Side-chain swaps in an antibody Fv against an esterase

The target esterase: MCTTLIVPGLNGSDEGHWQRHWLLDDPQARLVDQDNWQCPVLEDWIDRLESALSAVESAYIVAHSLGCPLVANMASRASAAKIRGALLVAPAHLDRVEAMHPCIVRFGAFPQQPLAFPSLVVGSMNDPYMDPEELAQTATSWGSDLVNLGSVGHINIAAGFGRWPQGYALFDRLKSTAEKTATGSRLHGLPRIHGAHLQSDASVL

The starting Fv, numbered sequentially along each chain: VH: EVQLVESGGGLVQPGGSLRLSCAASGFTFSKYFMSWVRQAPGKGLEWVSLISGETDESYYADSVKGRFTISRDNSKNTLYLQMNSLRAEDTAVYYCARLPNGDISAAFEVWGQGTLVTVSS VL: DIQMTQSPSSLSASVGDRVTITCQASQDIFYGLNWYQQKPGKAPKLLIYDATTLHTGVPSRFSGSGSGTDFTFTISSLQPEDIATYYCQQNFGQTWTFGQGTKVEIK

Co-folded model of the target and the binder:
């Protein structure tokens, strides 16, 4: 059984959030805790994620919102070798976060490099932090599979995402893809490009 | 029960100073952005200032920048607004407001009942 | 600064009527708009945030729609307790601004 790291976004996923339910439901799930959820600094958030990765042999990641570009910033770091795969839910575009969030978010440029690990981006048609064109461009840049859930806002409590059973099924799909990839493609040294990344919009769960 | 109770309003002369307080209860105060919003008599709402929970990052409307200072004491669950160089146009009911603690952060979710500041000679 | 223009400034309607208030932003604010209700002599109350999301405990007869520059607030069936002034507020810019308000009365 592989550890699952839960990576929240801004304000740290309050009680009732699907990530909090995930921590209760999955004994392998562990929170990546941050000192400053409200006015985050990228380097501090990276340090905490790397510290969590250093405590395990390998991990899957389940990230939401601002947590998604945090995970994407891991792509060039040595610790990314410990990431078996990432479920990237409702990634927040940094321009939108900086415009709509009450304090300065010090995350720099939105990351656009391919990820070094299998990934599944789960998005929405009406997310205030990521429009559909930006979402498609993000998934392409990261080399991620993409599932669009329709008009589900930011995939948070306010959008009706308390306990989220479909999220567990999407995660199982990611893990299955990552396990097949791990047996076949570890020798490349480049971001993985495999059959899971050939999926079209029609491969929605 | 979540409550916000403002105090410290009153009559003050132009150029004077006043400090408002907002006592918070029923929630973990340090986790929330807090704000001041004011409403001149018979007029609409105007945002005044905002402060983060733990890091004391503060922001101000242009109309009050340099004259007002927002602060908080998390050990006392209290928000403050120090108002200096007061002008007649600062006359208003001042509301204390709490922003949500979640991944949506820029709305005034909880409001106090307000405290009246009158700036008049 | 982002200016928020509400229409109408006041309206009068019967119980059970559908009421619509509009709010226009001076620039694209995406979904960065909230709606508040203020009853006479009371503090405002958040109804809708991020343009369309109903705040916890708010009756389902209230709704919001729109994005970009044009936003609509709707009361599907006006009730006597809905007599209030309604404000939109943008949270997108560096300084937050409110619309001038819309006073809703029962005919």
């Amino acid at each position: 059984m592989c550890t699952t790291l839960i990576v929240p976004g801004l304000n740290g996923s309050d009680e009732g959030h699907w990530q909090r339910h995930w921590l209760l439901d999955d004994p392998q799930a562990r929170l990546v805790d941050q000192d400053n959820w409200q006015c985050p600094v990228l380097e501090d958030w990276i340090d905490r994620l790397e510290s969590a990765l250093s405590a395990v042999e390998s991990a899957y990641i389940v990230a939401h919102s601002l947590g998604c570009p945090l995970v994407a910033n891991m792509a060039s770091r040595a610790s990314a070798a410990k990431i078996r795969g990432a479920l990237l839910v409702a990634p927040a575009h940094l321009d939108r976060v900086e415009a709509m969030h009450p304090c300065i978010v010090r995350f720099g440029a939105f990351p656009q490099q391919p990820l070094a690990f299998p990934s599944l981006v789960v998005g929405s048609m009406n997310d205030p932090y990521m429009d559909p064109e930006e979402l498609a461009q993000t998934a392409t840049s990261w080399g991620s599979d993409l599932v669009n859930l329709g008009s589900v806002g930011h995939i948070n409590i306010a959008a009706g995402f308390g306990r989220w059973p479909q999220g567990y099924a999407l995660f199982d799909r990611l893990k299955s893809t990552a396990e097949k990839t791990a047996t076949g493609s570890r020798l490349h040294g480049l971001p993985r490009i495999h059959g899971a990344h050939l999926q079209s919009d029609a491969s929605v769960l | 029960e979540v409550q916000l109770v403002e105090s410290g309003g009153g009559l003050v002369q132009p150029g004077g100073s006043l400090r408002l307080s907002c006592a918070a209860s029923g929630f973990t105060f340090s986790k929330y952005f807090m704000s001041w919003v004011r409403q001149a008599p018979g007029k609409g709402l105007e945002w005044v200032s905002l402060i983060s929970g733990e890091t004391d990052e503060s922001y101000y409307a242009d109309s009050v920048k340099g004259r007002f200072t927002i602060s908080r004491d998390n050990s006392k669950n209290t928000l403050y607004l120090q108002m200096n160089s007061l002008r007649a146009e600062d006359t208003a009911v001042y509301y204390c407001a709490r922003l949500p603690n979640g991944d949506i952060s820029a709305a005034f979710e909880v409001w106090g009942q307000g405290t009246l500041v009158t700036v008049s000679s | 600064d982002i200016q928020m223009t509400q229409s109408p400034s006041s309206l009068s309607a019967s119980v059970g009527d559908r009421v619509t208030i509009t709010c226009q932003a001076s620039q694209d604010i995406f979904y960065g708009l909230n709606w508040y209700q203020q009853k006479p002599g009371k503090a405002p109350k958040l109804l809708i945030y991020d343009a369309t999301t109903l705040h916890t405990g708010v009756p389902s007869r209230f709704s919001g729609s729109g994005s970009g520059t044009d936003f609509t607030f709707t009361i599907s069936s006006l009730q006597p307790e809905d007599i209030a002034t309604y404000y939109c507020q943008q949270n997108f810019g560096q300084t937050w601004t409110f619309g001038q308000g819309t006073k809703v009365e029962i005919k």

All structures and binding effects described here are computed predictions, not laboratory measurements.

Trial 1. Heavy-chain F33 (CDR-H1) rests against target Q38, H101, P102 and C103, and heavy-chain Y59 (CDR-H2) against target C103. Does F33I/Y59L improve complementarity?

Result: No, predicted binding worsens, so the starting design remains the incumbent. The variant cannot be placed confidently. Aliphatic side chains may cover this patch less well than rings.

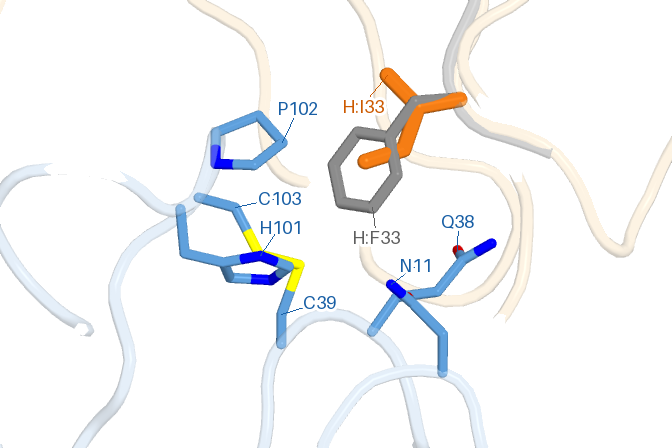
Heavy-chain F33I overlaid on the earlier pose, with the old side chain gray, the new orange, and target residues including Q38 and P102 blue. In every panel, a dashed line is a polar contact in that particular model; the description keeps to bonds found in a majority of the models.

Trial 2. Heavy-chain N101 (CDR-H3) grazes target N11 and D14; light-chain G93 (CDR-L3) grazes target A99. True or false: relative to the incumbent, N101T/G93W would favor binding.

Result: False; it is predicted to disfavor binding, and no reliable pose emerges. Threonine may suit the polar neighbors less well, or tryptophan may be too bulky.

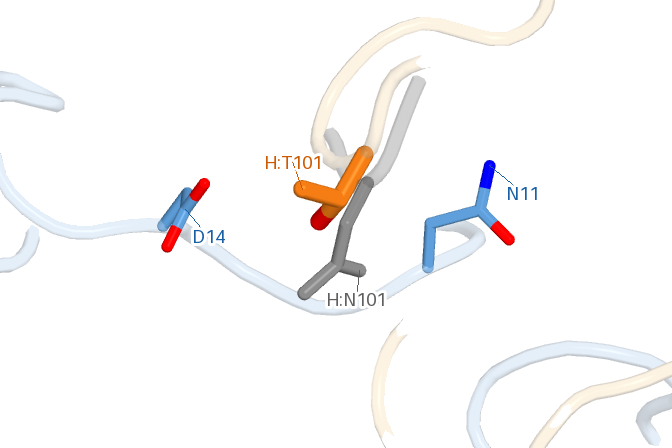
Heavy-chain N101T beside target N11 and D14.

Trial 3. Heavy-chain S30 (CDR-H1) brushes target Q38, and heavy-chain L50 (CDR-H2) lies against target P102. Does S30K/L50W reduce binding?

Result: No, modelled binding roughly holds, and the incumbent stays. K30 remains peripheral. W50 keeps target P102 and, like heavy-chain E57, gains target C103. Losses may offset this: heavy-chain F33 and Y59 leave target H101 and C103 respectively, and light-chain Y49 leaves target A158.

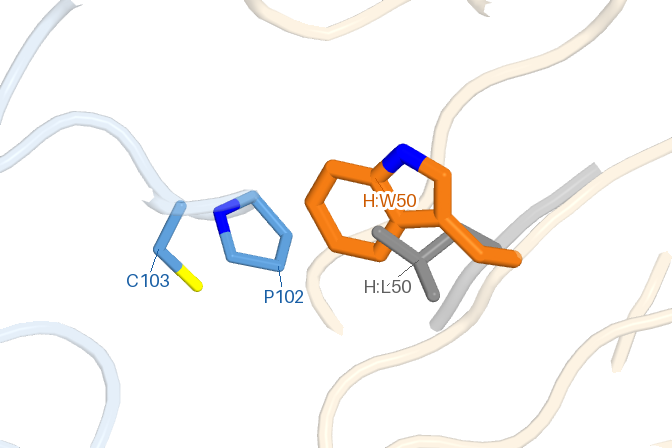
Heavy-chain L50W beside target P102 and C103.

Trial 4. Heavy-chain Y32 (CDR-H1) skims target D14 and Q38; light-chain F30 (CDR-L1) leans on target R96. True or false: with Y32D/F30L, the antibody no longer binds as well as the incumbent.

Result: True, it is predicted to bind far less well, with an uncertain pose. Aspartate might repel target D14, although the swaps are not separated here.

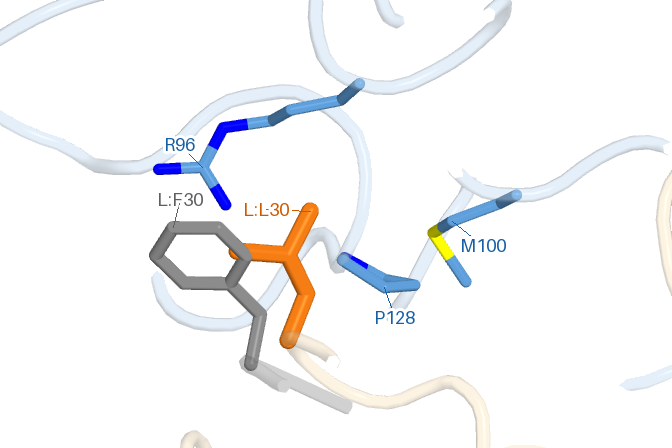
Light-chain F30L with target R96, M100 and P128.

Trial 5. Heavy-chain D103 (CDR-H3) hydrogen-bonds to target H64 and N156, while heavy-chain F33 covers the patch around target P102. Is binding impaired by F33Y/D103L?

Result: Yes, severely in the prediction, which settles on no pose. Leucine cannot make aspartate's side-chain hydrogen bonds, and tyrosine's hydroxyl may crowd a snug site.

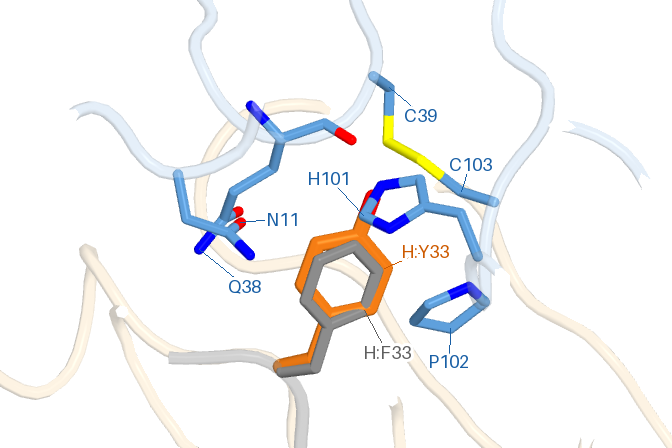
Heavy-chain F33Y overlaid on the earlier pose, near target Q38, H101 and P102.

Trial 6. In CDR-H1, heavy-chain Y32 lightly touches target D14 and Q38, and neighboring F33 sits against target Q38 and H101 through C103. Does Y32G/F33N improve the fit?

Result: No, computed binding worsens, and placement is unreliable. Removing both rings probably sacrifices packing, and glycine may loosen the loop.

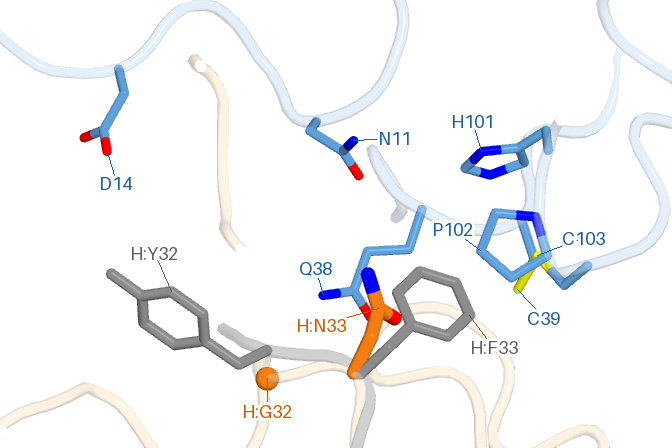
Heavy-chain Y32G/F33N overlaid on the earlier pose, near target D14, Q38 and P102.

Trial 7. Heavy-chain T55 (CDR-H2) just reaches target N36 and C39, as light-chain T53 (CDR-L2) does target A158. True or false: T55S/T53E would favor binding over the incumbent.

Result: False; it is expected to disfavor binding strongly. No dependable pose results, and such faint original contacts do not explain the loss.

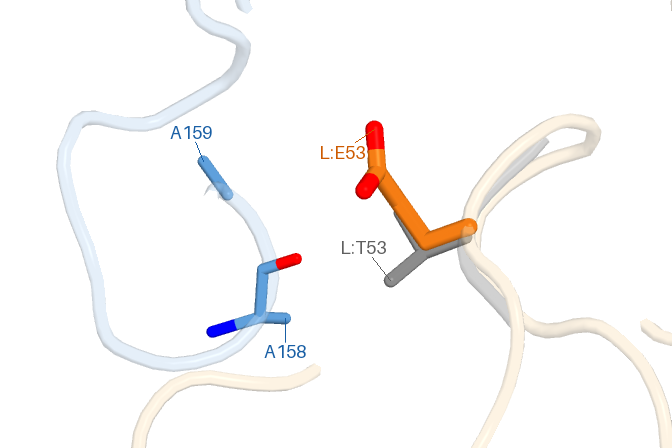
Light-chain T53E overlaid on the earlier pose, near target A158 and A159.

Trial 8. Heavy-chain Y59 contacts target C103, and heavy-chain I104 (CDR-H3) rests on target Y129. Does Y59F/I104H reduce binding?

Result: Yes, predicted binding falls, leaving the pose in doubt. Polar histidine may suit the target's tyrosine ring less well than isoleucine, or Y59's hydroxyl may matter.

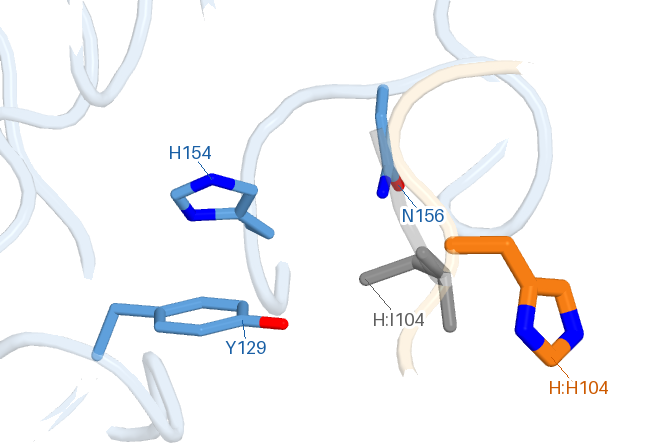
Heavy-chain I104H with target Y129, H154 and N156.

Trial 9. Light-chain F30 lies against target R96, while light-chain Q94 (CDR-L3) has no consistent target partner. True or false: with F30L/Q94R, the antibody no longer binds as well as the incumbent.

Result: False; it is predicted to bind far better and becomes the incumbent. L30 keeps target R96, and R94 reaches target I104. Heavy-chain D103 gains a backbone hydrogen bond to target Y129, while heavy-chain I104 loses its packing there. Arginine's reach plausibly helps, though neither swap is tested alone. F30L, also present in trial 4, is evidently tolerable here.

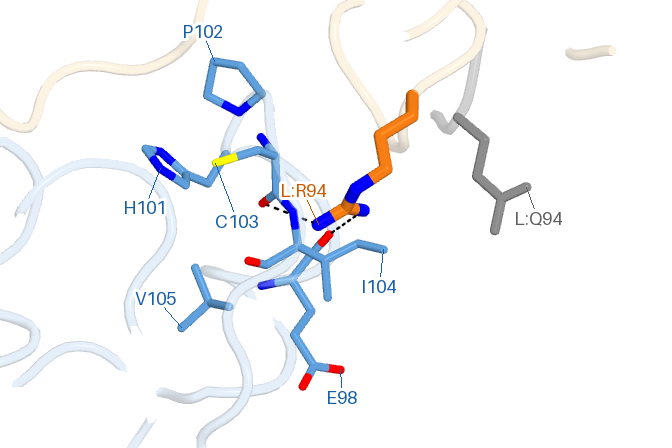
Light-chain Q94R with target E98, P102 and I104.

Trial 10. Heavy-chain F33 now also touches target C39. Heavy-chain E54 (CDR-H2) hydrogen-bonds to target W37's backbone and, through its own backbone, to target Q38. Is binding impaired by F33Y/E54L?

Result: Yes, modelled binding drops sharply, with no trustworthy pose. Leucine cannot keep the side-chain bond. Both trials containing F33Y fare badly, which suggests, without proving, that its hydroxyl is unwelcome.

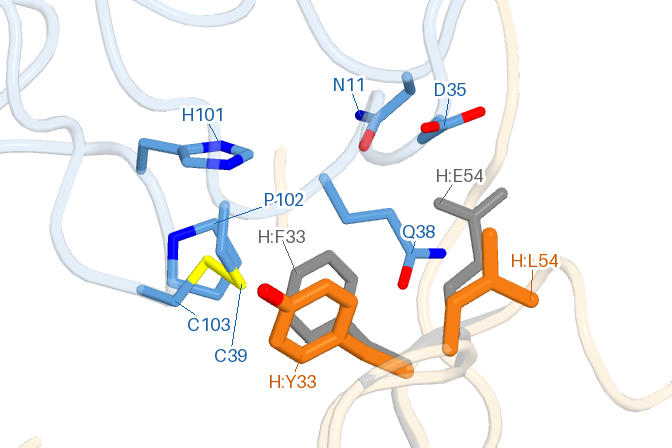
Heavy-chain F33Y/E54L overlaid on the earlier pose, near target D35, Q38 and P102.

Trial 11. Heavy-chain E57 (CDR-H2) touches target C39 and forms a salt bridge with target R106. The backbone of heavy-chain G102 (CDR-H3) hydrogen-bonds to target N11. Does E57I/G102N improve complementarity?

Result: No, predicted binding worsens greatly, and the pose is unresolved. Isoleucine forfeits the charge pair, and asparagine may not fit where glycine does.

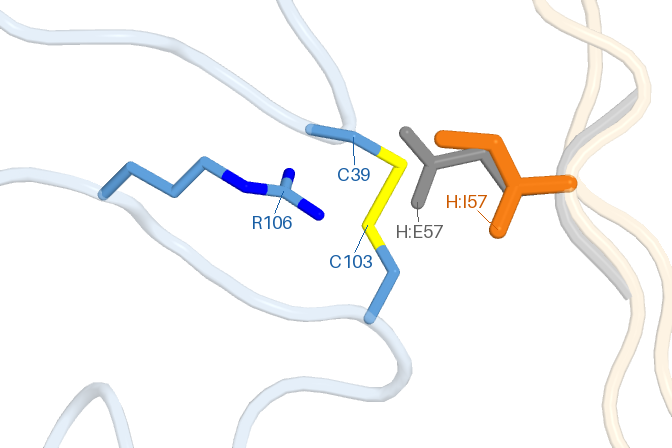
Heavy-chain E57I overlaid on the earlier pose, near target C39, C103 and R106.

Trial 12. In CDR-H3, heavy-chain L99 meets target P102, and heavy-chain S105 brushes target M100 and Y129. True or false: relative to the incumbent, L99F/S105T would favor binding.

Result: True in the prediction, and both swaps carry forward. F99 and T105 both press against target P102, although heavy-chain D103 loses its hydrogen bond to target H64. The added ring and methyl group probably enclose the nonpolar proline more fully.

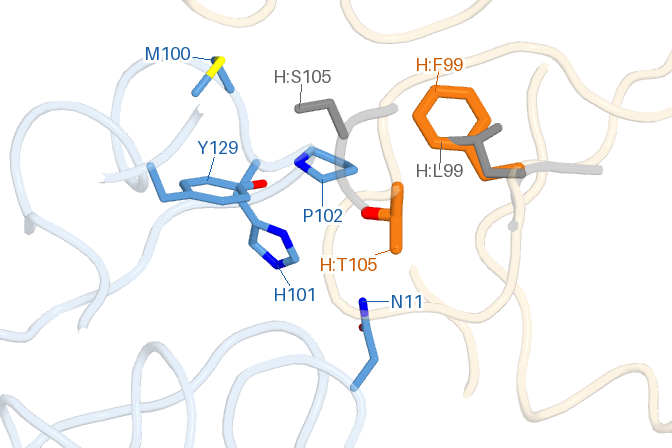
Heavy-chain L99F/S105T with target M100, P102 and Y129.

Trial 13. Heavy-chain D103 hydrogen-bonds to target N156 and Y129 and touches target H154; light-chain Y31 (CDR-L1) rests on target P128. Does D103W/Y31R reduce binding?

Result: Yes, computed binding falls steeply, without a credible pose. Tryptophan may overfill a polar site, while arginine gives up a ring suited to packing against proline.

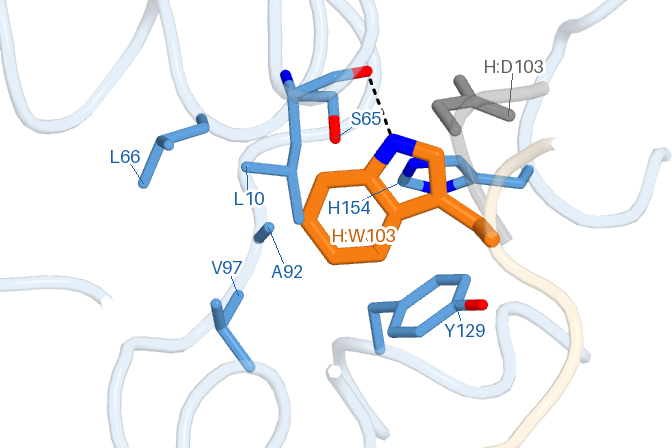
Heavy-chain D103W with target S65, Y129 and H154.

Trial 14. Heavy-chain I104 again touches target Y129 in the incumbent. Light-chain R94 pairs with target E98's charge and hydrogen-bonds to the target backbone at E98 and H101 through C103. True or false: with I104M/R94G, the antibody no longer binds as well.

Result: True, it is expected to bind far less well. Neither new residue holds a lasting contact, and heavy-chain Y59 loses its hydrogen bond to target I104's backbone. Dismantling the arginine network is probably the larger cost.

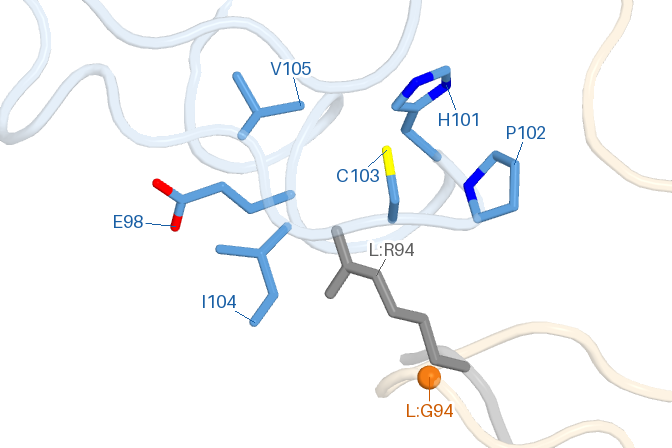
Light-chain R94G with target E98 and H101 through V105.

Trial 15. Heavy-chain T55 sits against target N36, and heavy-chain F99 against target P102. Is binding impaired by T55R/F99W?

Result: Yes, predicted binding is badly impaired. Both new residues keep those partners, while light-chain Y31 loses target P128. Extra bulk might shift the antibody, but the contacts hardly explain so large a drop.

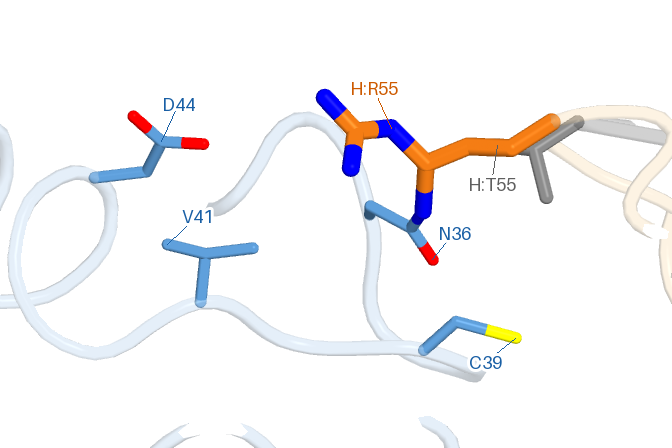
Heavy-chain T55R with target N36, C39 and D44.

Trial 16. Heavy-chain S58 (CDR-H2) makes no persistent target contact, and light-chain G93 shares a backbone-to-backbone hydrogen bond with target A99. Does S58T/G93K improve complementarity?

Result: Yes, modelled binding improves, making this the incumbent. K93 keeps the bond and adds packing against target A99, T58 stays unengaged, and light-chain R94 loses its bond to target C103's backbone. Flexible lysine may fit where trial 2's rigid tryptophan might not, although the accompanying swaps differ.

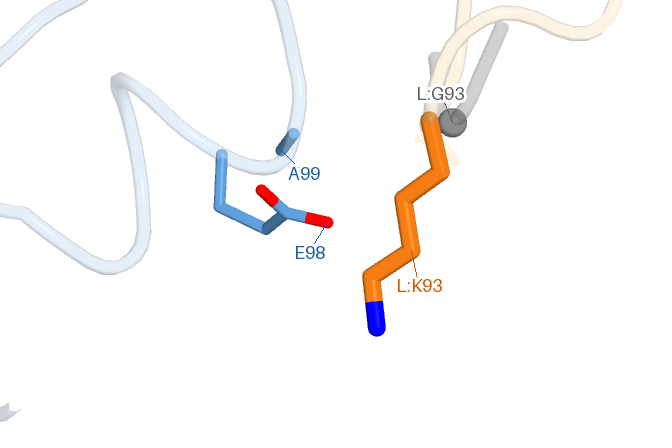
Light-chain G93K beside target E98 and A99.

Trial 17. In CDR-L3, light-chain F92 lies on target A99, and light-chain T95 has no regular target partner. True or false: relative to the incumbent, F92Y/T95S would favor binding.

Result: False; it is predicted to disfavor binding. Y92 adds target M100, S95 stays unengaged, and light-chain R94 gains a bond to target P102's backbone. However, R94 loses its salt bridge to target E98, light-chain K93 its bond to target A99, and heavy-chain A106 its contact with target P102. These losses likely outweigh the gains.

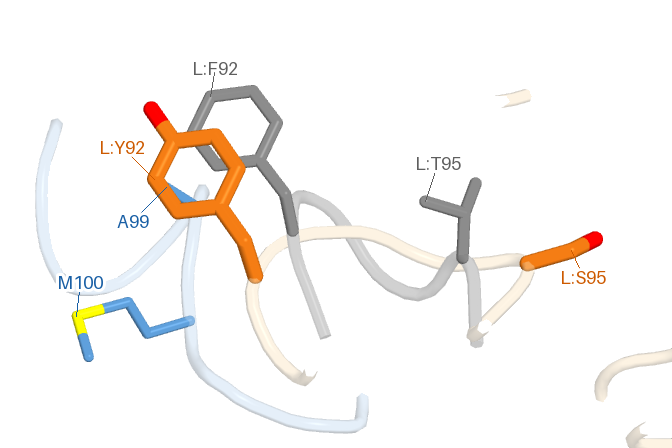
Light-chain F92Y/T95S with target A99 and M100.

The best design comes from trial 16 and is predicted to bind far better than the start. It carries heavy-chain S58T/L99F/S105T and light-chain F30L/G93K/Q94R.

Its sequence: VH: EVQLVESGGGLVQPGGSLRLSCAASGFTFSKYFMSWVRQAPGKGLEWVSLISGETDETYYADSVKGRFTISRDNSKNTLYLQMNSLRAEDTAVYYCARFPNGDITAAFEVWGQGTLVTVSS VL: DIQMTQSPSSLSASVGDRVTITCQASQDILYGLNWYQQKPGKAPKLLIYDATTLHTGVPSRFSGSGSGTDFTFTISSLQPEDIATYYCQQNFKRTWTFGQGTKVEIK

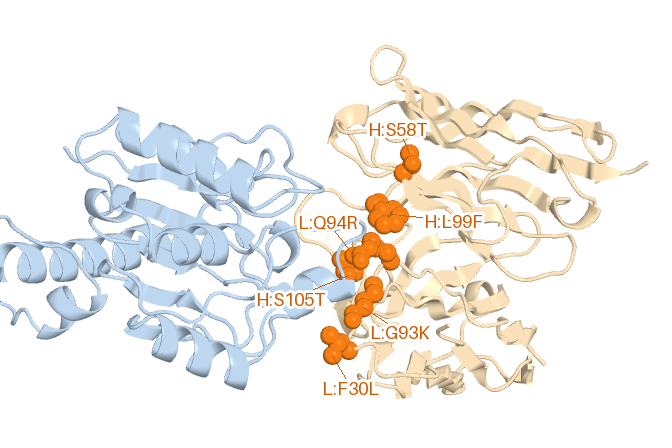
The final complex, with the target pale blue, the binder pale orange and side chains that differ from the start as orange spheres.

The predictions favor a nonpolar enclosure for target P102, built from heavy-chain F33, L50, F99 and A106 and light-chain W96. Beside it, they favor long, positive light-chain residues: R94 to pair with target E98 and lie along target P102 through I104, and K93 to join F92 against target A99.

Polar heavy-chain contacts surround this core. Acidic E57 pairs with target R106, D103 bonds to target H64 and Y129, and K31 and N101 engage target D14. Y59 bonds to target I104's backbone, while the backbones of G53 and G102 meet target Q38 and N11 respectively.

Because every swap comes paired, cautions about single positions remain inferences. The predictions lean against replacing heavy-chain F33, putting hydrophobic residues at heavy-chain E54, E57 or D103, enlarging heavy-chain T55 and F99 together, and stripping away the side chain of light-chain R94.